Swapping side chains on a minibinder for an RHS repeat protein

A tryptophan stands out in this binding site, at the end of a strand in a sheet rich in threonines and aliphatic side chains. The target is an RHS repeat domain-containing protein from Gammaproteobacteria, possibly just one domain of it, and the binder is a helical minibinder of 89 residues. Nothing here is measured in a lab: the structures and the effect of every swap are computer predictions.

Target sequence: GVKRVNAVEGEALGSCPMSNSTFTYDTRGLLKTKTDNKGFVTSYAYNTRGLETSRTEASGTPQARTTTTTWHATLNLPLTVTEPGRVITYIYDAQGRQLSQTSTAL

Starting binder: NSKKEEKKLKKKIDTLADILSAIEGLQPLRKFIKKLLKKNAKEIEKKSIEEVATMLFVEYVKRKKKEPKKSNKKIIEETFEEVVKKMKQ

Computed backbone of the complex, before any changes:
């Protein structure tokens, strides 16, 4: 099978504090969760093309923050990125060249 | 000259229909979206493609988040109603 990084080990001892993250993966091999050394979990979701549609930081806590992305149906280009307090909108021409990027407060 | 401006508006509406139906899940609704754009052509003509698309995208994602199980056709219809109301203000 394919080797996956289930944990990222930082250098320990001496000049740097050790930093550990652990990872889980879905059946397609895409990153499903990341747990940092403080136990905070980031959760990820994807569409059928493997593009990230959701990321929730501090998942399962009152401080959870979710970012969602809607995608162009055929190009690997985002159309919106929605954060708790804003939506970032991307408009493209027929060739996929970016015409505008606008941040709108919610 | 009037025919030139009519052609510009028709092209603008076709471009907006393409932009909006490029959202995942909205491709089957392109004809319905174009119908809504045509119905509101007077308001659409007054604003840039980017401004219209941005207003519609923002309202769409707000409503989809609030009512994720509602049909996309219904959400788009309501999105247009709200955005056109704002354009008239």
């Amino acid at each position: 099978g394919v080797k996956r990084v289930n944990a990222v080990e930082g250098e320990a001892l001496g000049s740097c504090p050790m930093s550990n993250s652990t990872f889980t993966y879905d059946t397609r091999g895409l990153l499903k969760t990341k747990t940092d050394n403080k136990g905070f979990v980031t959760s990820y979701a994807y569409n059928t093309r493997g593009l990230e549609t959701s990321r929730t930081e501090a998942s399962g806590t009152p401080q959870a923050r979710t970012t969602t992305t809607t995608w162009h149906a055929t190009l690997n280009l985002p159309l919106t990125v929605t954060e708790p307090g804003r939506v970032i909108t991307y408009i493209y021409d027929a060739q996929g060249r970016q015409l505008s990027q606008t941040s709108t407060a919610l | 000259n009037s025919k030139k401006e009519e052609k510009k508006l028709k092209k603008k509406i076709d471009t907006l229909a393409d932009i909006l139906s490029a959202i995942e899940g909205l491709q089957p609704l392109r004809k319905f979206i174009k119908k809504l754009l045509k119905k509101n052509a007077k308001e659409i003509e007054k604003k840039s493609i980017e401004e219209v698309a941005t207003m519609l995208f923002v309202e769409y994602v707000k409503r989809k988040k609030k009512e994720p199980k509602k049909s996309n056709k219904k959400i788009i219809e309501e999105t247009f109603e709200e955005v056109v109301k704002k354009m008239k203000q």

At the start, the binder's helix 3 lies across the target's strands, while the end of helix 1 and the following loop meet the target around Trp71. Each step changes the running best and is compared with it. All swaps are in the binder.

Step 1. Q: Would T15D be predicted to help or hurt the interaction with the target?
A: Help, and this design becomes the running best. Position 15 is in helix 1, and neither threonine nor aspartate keeps a steady contact with the target. The added negative charge might suit this lysine-rich helix, but the contacts do not explain the gain.

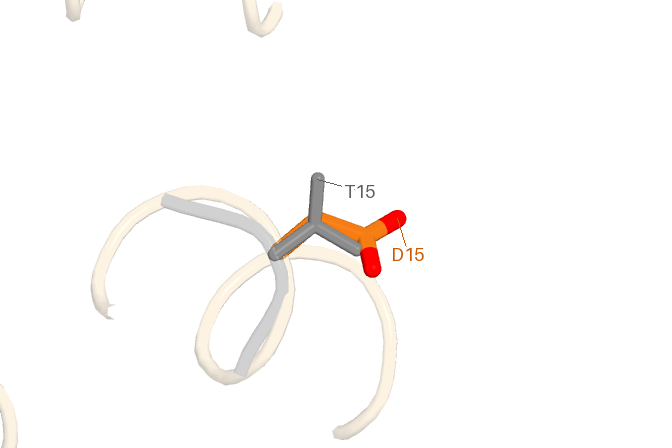
T15D, with the old side chain in gray and the new one in orange; target residues, blue in these close-ups, are too distant to appear. These views use one predicted model apiece and draw its polar contacts as dashes; the discussion ignores those that don't recur across predictions.

Step 2. Q: Suppose T54K were present. Would the binder be expected to bind more poorly?
A: Yes, so the swap is dropped. The binder's Thr54, in helix 3, rests against target Thr89 and Thr102, whereas lysine keeps only Thr89. A long, charged side chain seems a poor fit for this patch of short, polar ones.

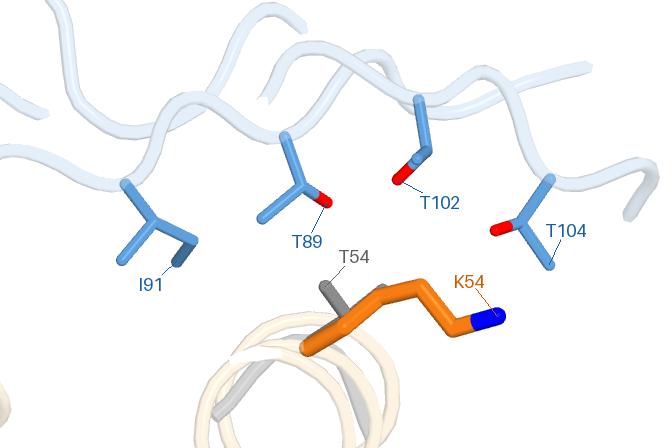
T54K beside target Thr89, Ile91, Thr102 and Thr104.

Step 3. Q: What is the expected binding outcome of E50D?
A: Probably diminished binding, and the running best stands. The binder's Glu50, in helix 3, lies against target Ser100, while aspartate only grazes Ser100 and Ile91. The charge is the same, so the likely cost is the reach lost with one methylene group.

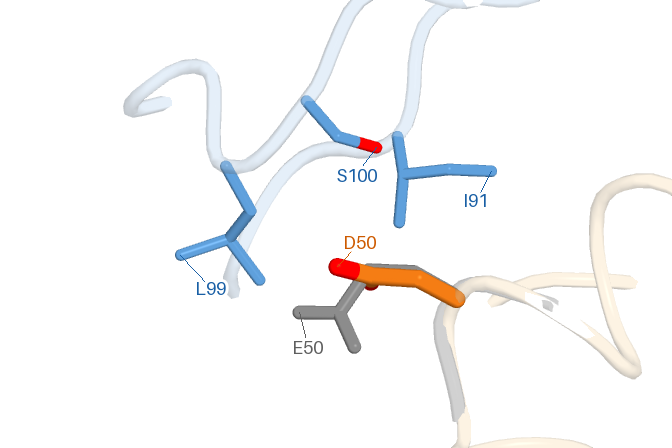
E50D with target Ile91, Leu99 and Ser100.

Step 4. Q: After K10E, how well is the binder predicted to bind?
A: About as well as before, and the swap is not kept. Neither lysine nor glutamate at this helix 1 position makes steady contact with the target, which probably explains why even a reversed charge matters so little.

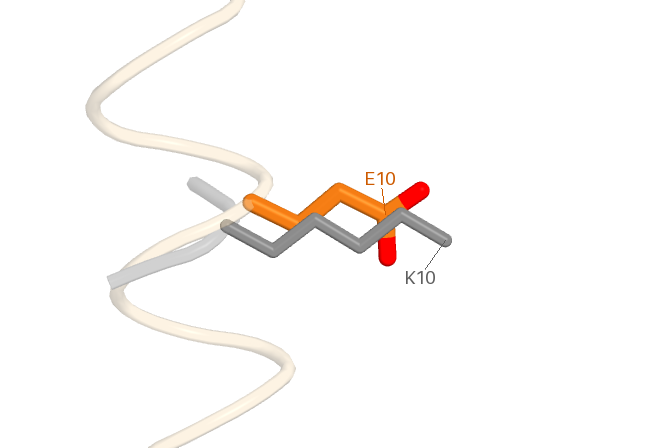
K10E, with no target residue near enough to be drawn.

Step 5. Q: In the prediction, does T54N help or hurt the interaction?
A: Neither, really, so the binder keeps Thr54. Asparagine preserves the packing against target Thr89 and Thr102 and adds hydrogen bonds to Thr89 and Thr104. Taken with the lysine result, this suggests that a compact polar residue suits the spot. The extra bonds bring no gain, perhaps because they merely replace bonds to water.

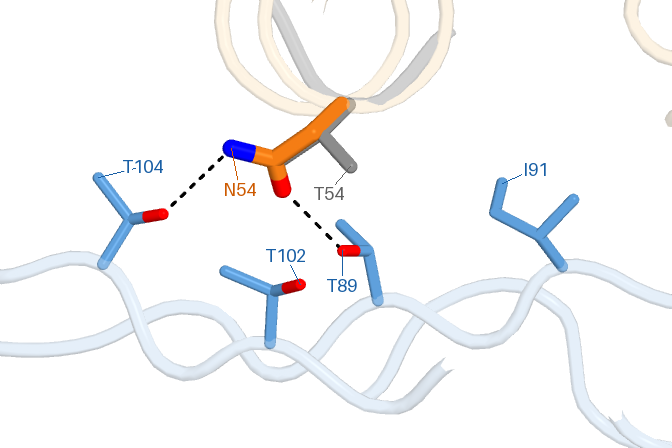
T54N among target Thr89, Ile91, Thr102 and Thr104.

Step 6. Q: Suppose T54N, V58R and V61S were present together. Would predicted binding be poorer?
A: Yes, far poorer, and none is kept. The binder no longer has a reliable placement on the target. In the running best, its helix 3 sets Val58 against target Val87 and Thr104, and Val61 against target Thr80 and Val87. Since T54N alone is neutral, suspicion falls on trading these nonpolar valines for charged and polar residues, though their separate effects are unknown.

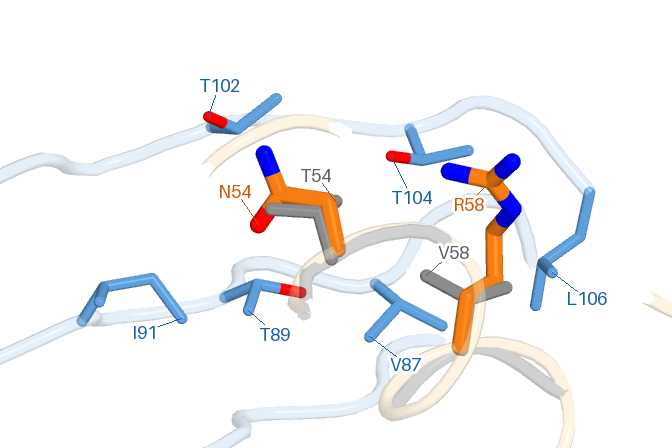
T54N and V58R laid onto the earlier design's pose, near target Val87, Thr89, Thr102 and Thr104.

Step 7. Q: What binding outcome is expected from E24L, A53F and F57Y together?
A: Probably much diminished binding, and the set is dropped. No dependable bound structure emerges. Before the swaps, the binder's loop residue Glu24 hydrogen-bonds to target Asn47 and pairs backbone to backbone with Trp71. In helix 3, Ala53 touches target Ile91, and Phe57 covers Leu79, Thr80, Thr89 and Ile91. A lost polar bond, added bulk or a buried hydroxyl could each be responsible.

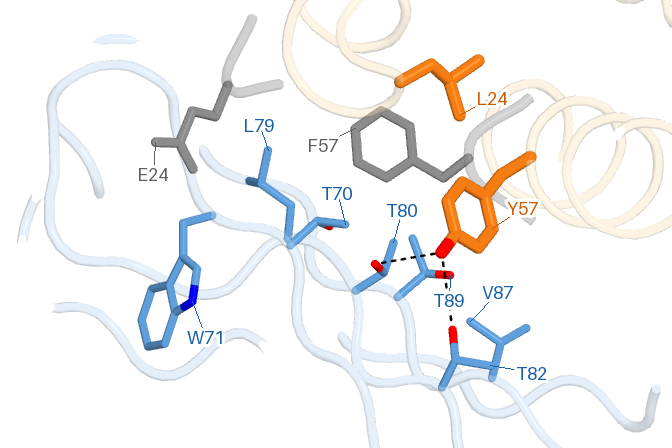
F57Y and E24L with target Thr70, Trp71, Leu79, Thr80 and Thr89.

Step 8. Q: After E24L alone, how well is the binder expected to bind?
A: Far less well, so Glu24 stays. This single swap is enough to leave the binder's position uncertain, and it could account for the previous step. Leucine's side chain cannot hydrogen-bond to target Asn47, and without that bond the loop may no longer hold its backbone against Trp71.

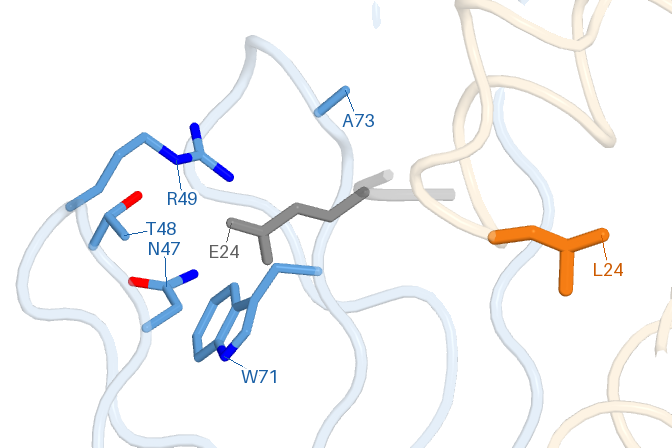
E24L laid onto the earlier design's pose, near target Asn47, Arg49 and Trp71.

Step 9. Q: Would E24Y help or hurt the modelled interaction?
A: Hurt, and badly, leaving the running best unchanged. Again the binder finds no convincing place on the target. Tyrosine can form hydrogen bonds, but its bulky, uncharged ring is apparently no substitute for glutamate's flexible, acidic side chain beside target Asn47.

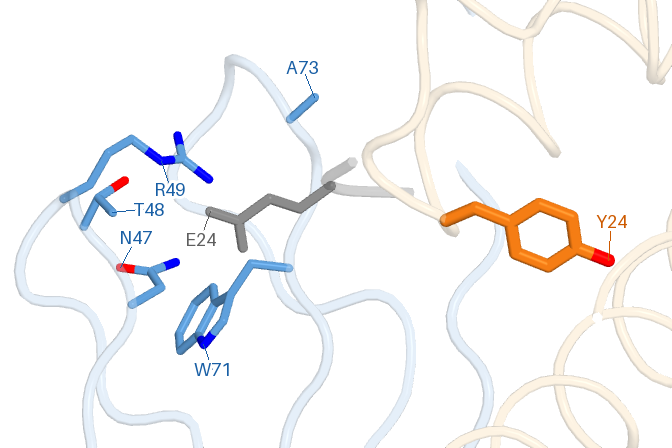
E24Y laid onto the earlier design's pose, near target Asn47, Arg49 and Trp71.

Step 10. Q: Suppose P28G, A53G and I76V were present. Would the binder be a poorer one in the prediction?
A: No, a better one, and all three enter the running best. Binder positions 28, in the loop, and 76, in helix 4, have no steady target contact before or after. Gly53 only brushes target Ile91, where alanine sat against it, and the binder's Glu50 gains a contact with target Leu99. Helix 3 may be settling a little differently, but no single swap can take the credit.

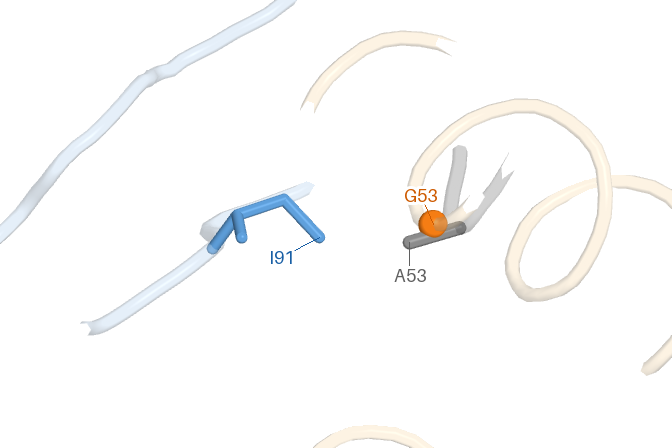
A53G next to target Ile91.

Step 11. Q: What is the expected outcome for binding of I19L, A22V and E24M?
A: Probably a large loss, and the swaps are discarded. The complex cannot be modelled with confidence. In the running best, helix 1 places Ile19 against target Ile91 and Ala22 against His72, with Ala22 also making a backbone hydrogen bond to target Ala73. Methionine lacks the carboxylate of the binder's Glu24, a plausible cause given the earlier steps, although the other two swaps may contribute.

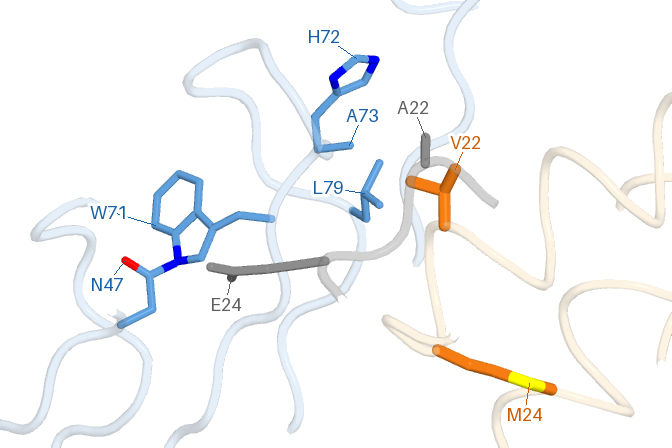
A22V and E24M with target Asn47, Trp71, His72 and Ala73.

Step 12. Q: After M87L, how does predicted binding compare?
A: It is about the same, and the binder keeps Met87. Neither side chain at this helix 4 position steadily touches the target. Elsewhere, the binder's Val61 loses its contact with target Val87 at no clear cost, so that one contact seems dispensable here.

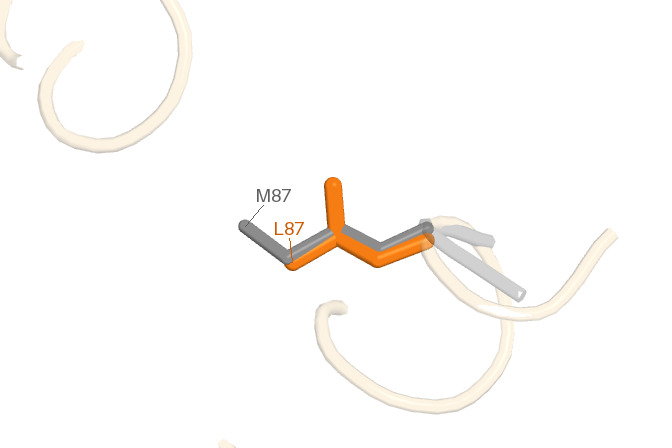
M87L, with no target residue close enough to show.

Step 13. Q: Would F57V, V61L and K86E together be expected to help or hurt?
A: Hurt a great deal, and they are not carried forward. Of the target residues under the binder's Phe57, valine retains Thr89 and gives up Leu79, Thr80 and Ile91. Leu61 keeps target Thr80 but loses Val87, while binder position 86, in helix 4, stays out of contact. The binder's unchanged Glu24 also loses its links to target Asn47 and Trp71. Removing the broad ring may let the whole binder shift, but that swap is not tested alone.

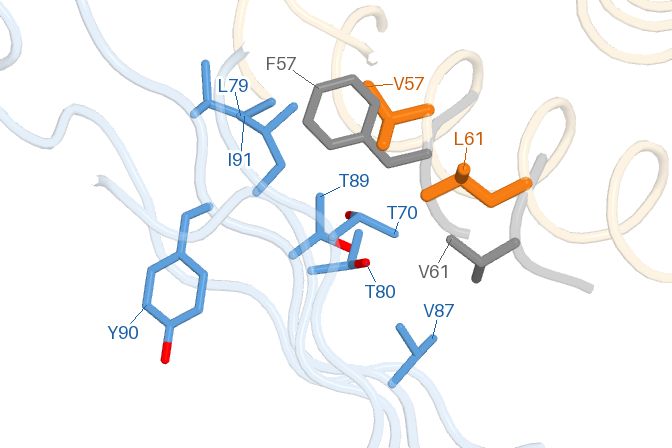
F57V and V61L facing target Leu79, Thr80, Val87, Thr89 and Ile91.

Step 14. Q: Suppose I19H, E24L and E50D were present. Would modelled binding suffer?
A: Yes, severely, and the running best stands. No trustworthy arrangement of the two proteins results. E24L and E50D, which alter the binder's contacts with target Asn47 and with Leu99 and Ser100 respectively, are each unfavorable alone on an earlier design. Little can therefore be learned about putting a polar histidine against target Ile91.

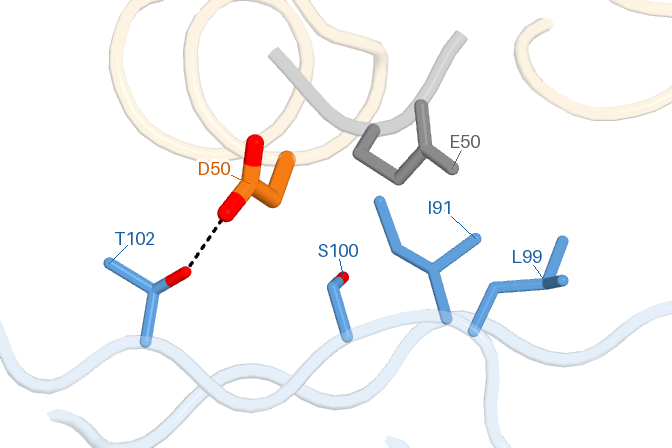
E50D with target Ile91, Leu99, Ser100 and Thr102.

Step 15. Q: What is the expected binding outcome of V61P?
A: Probably sharply diminished binding, so Val61 stays. The binder's placement becomes unreliable. Valine here lies against target Thr80 and Val87. Proline lacks the backbone NH that a helix needs for its hydrogen bonding, so it probably distorts helix 3 and disturbs much more than these local contacts.

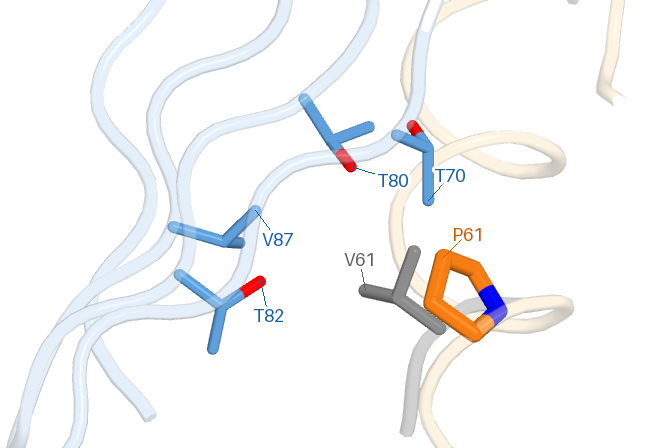
V61P near target Thr70, Thr80, Thr82 and Val87.

Step 16. Q: After A22M, E24D and E50R, how well is the binder predicted to bind?
A: Far less well, and none is retained. The binder's Met22 keeps alanine's contacts with target His72 and Ala73, and Arg50 still lies against target Leu99 and Ser100. Asp24, however, loses Asn47 and the backbone bond to Trp71, which it now only skims. This points to aspartate being too short despite its charge, though the other swaps are not cleared.

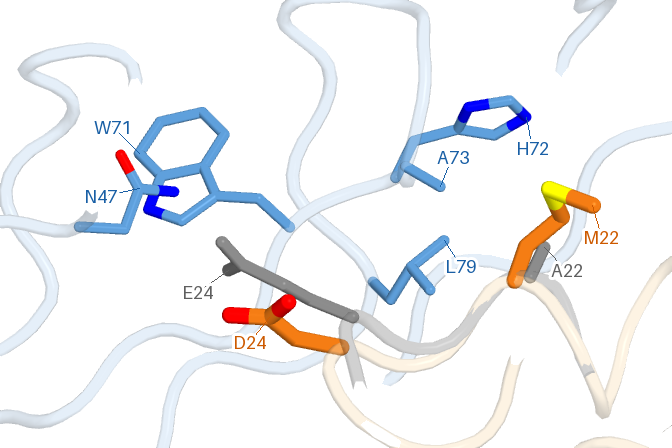
A22M and E24D with target Asn47, Trp71, His72 and Ala73.

Step 17. Q: Would I23M be predicted to help or hurt the interaction?
A: Help, and it joins the running best. In the binder's loop, Ile23 touches target Leu79, and methionine keeps that contact while also reaching Thr70. Its longer, unbranched side chain probably covers more of this surface while staying nonpolar enough for the leucine.

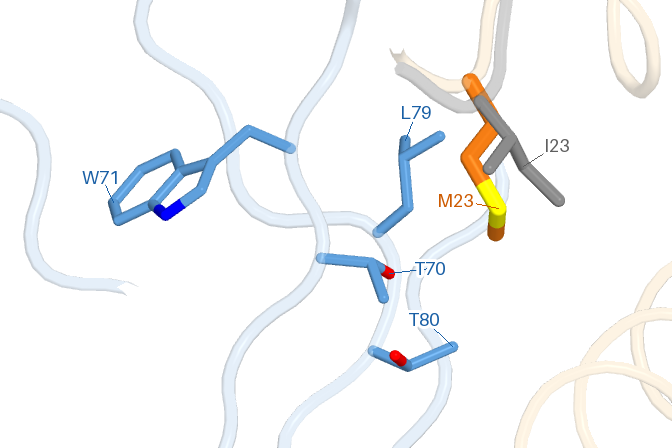
I23M with target Thr70, Trp71, Leu79 and Thr80.

Step 18. Q: Suppose E24Q were present. Would the binder be expected to bind more poorly?
A: Yes, much more poorly, and the binder keeps Glu24. The bound position becomes doubtful, even though glutamine has nearly glutamate's shape and could in principle hydrogen-bond to target Asn47. The negative charge therefore seems to matter. Attraction to nearby target Arg49 is one possibility, although no steady contact with it is seen.

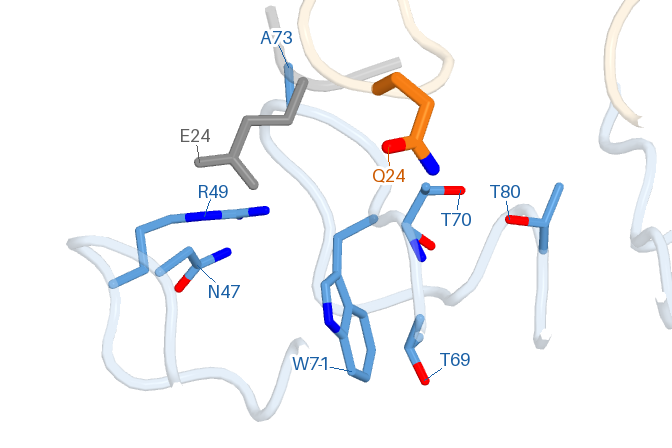
E24Q laid onto the earlier design's pose, near target Asn47, Arg49, Thr70 and Trp71.

The best design overall comes from step 17 and carries T15D, I23M, P28G, A53G and I76V. It is predicted to bind far better than the starting binder, with a confidently modelled interface.

Final binder: NSKKEEKKLKKKIDDLADILSAMEGLQGLRKFIKKLLKKNAKEIEKKSIEEVGTMLFVEYVKRKKKEPKKSNKKIVEETFEEVVKKMKQ

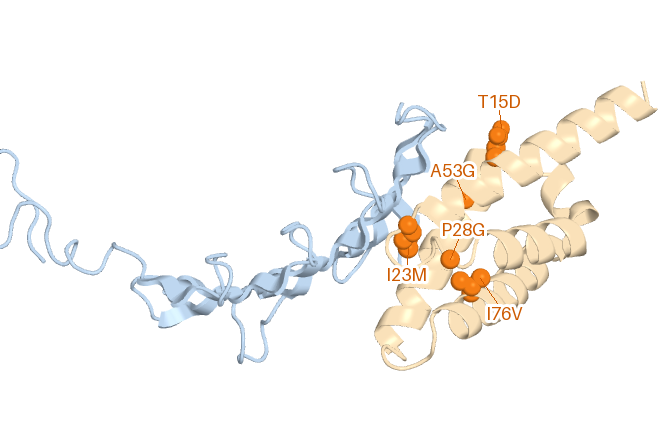
The whole final complex, with the target in pale blue, the binder in pale orange and the side chains that differ from the start as orange spheres.

What does this target want from a binder? The predictions favor glutamate at binder position 24, hydrogen-bonded to target Asn47 with its backbone paired to Trp71. It appears to need both its charge and its length, since every design that replaces it fares far worse. Beside it, they favor a flexible, nonpolar methionine at 23, spanning target Thr70 and Leu79, while Ala22 supplies a further backbone bond to target Ala73.

Along the binder's helix 3, they favor glutamate over the shorter aspartate at 50, and a compact polar residue, threonine or asparagine, at 54. The best design also keeps a small residue at 53, the ring of Phe57 over target Leu79, Thr80, Thr89 and Ile91, and nonpolar valines at 58 and 61 against target Val87, though the evidence for these comes mostly from combined swaps. Away from the interface, aspartate at 15 is favored for reasons the contacts do not reveal. The predictions argue against replacing Glu24, even conservatively, and against lysine at 54 or proline at 61, and they give reason for caution about shrinking Phe57 or making the two valines polar.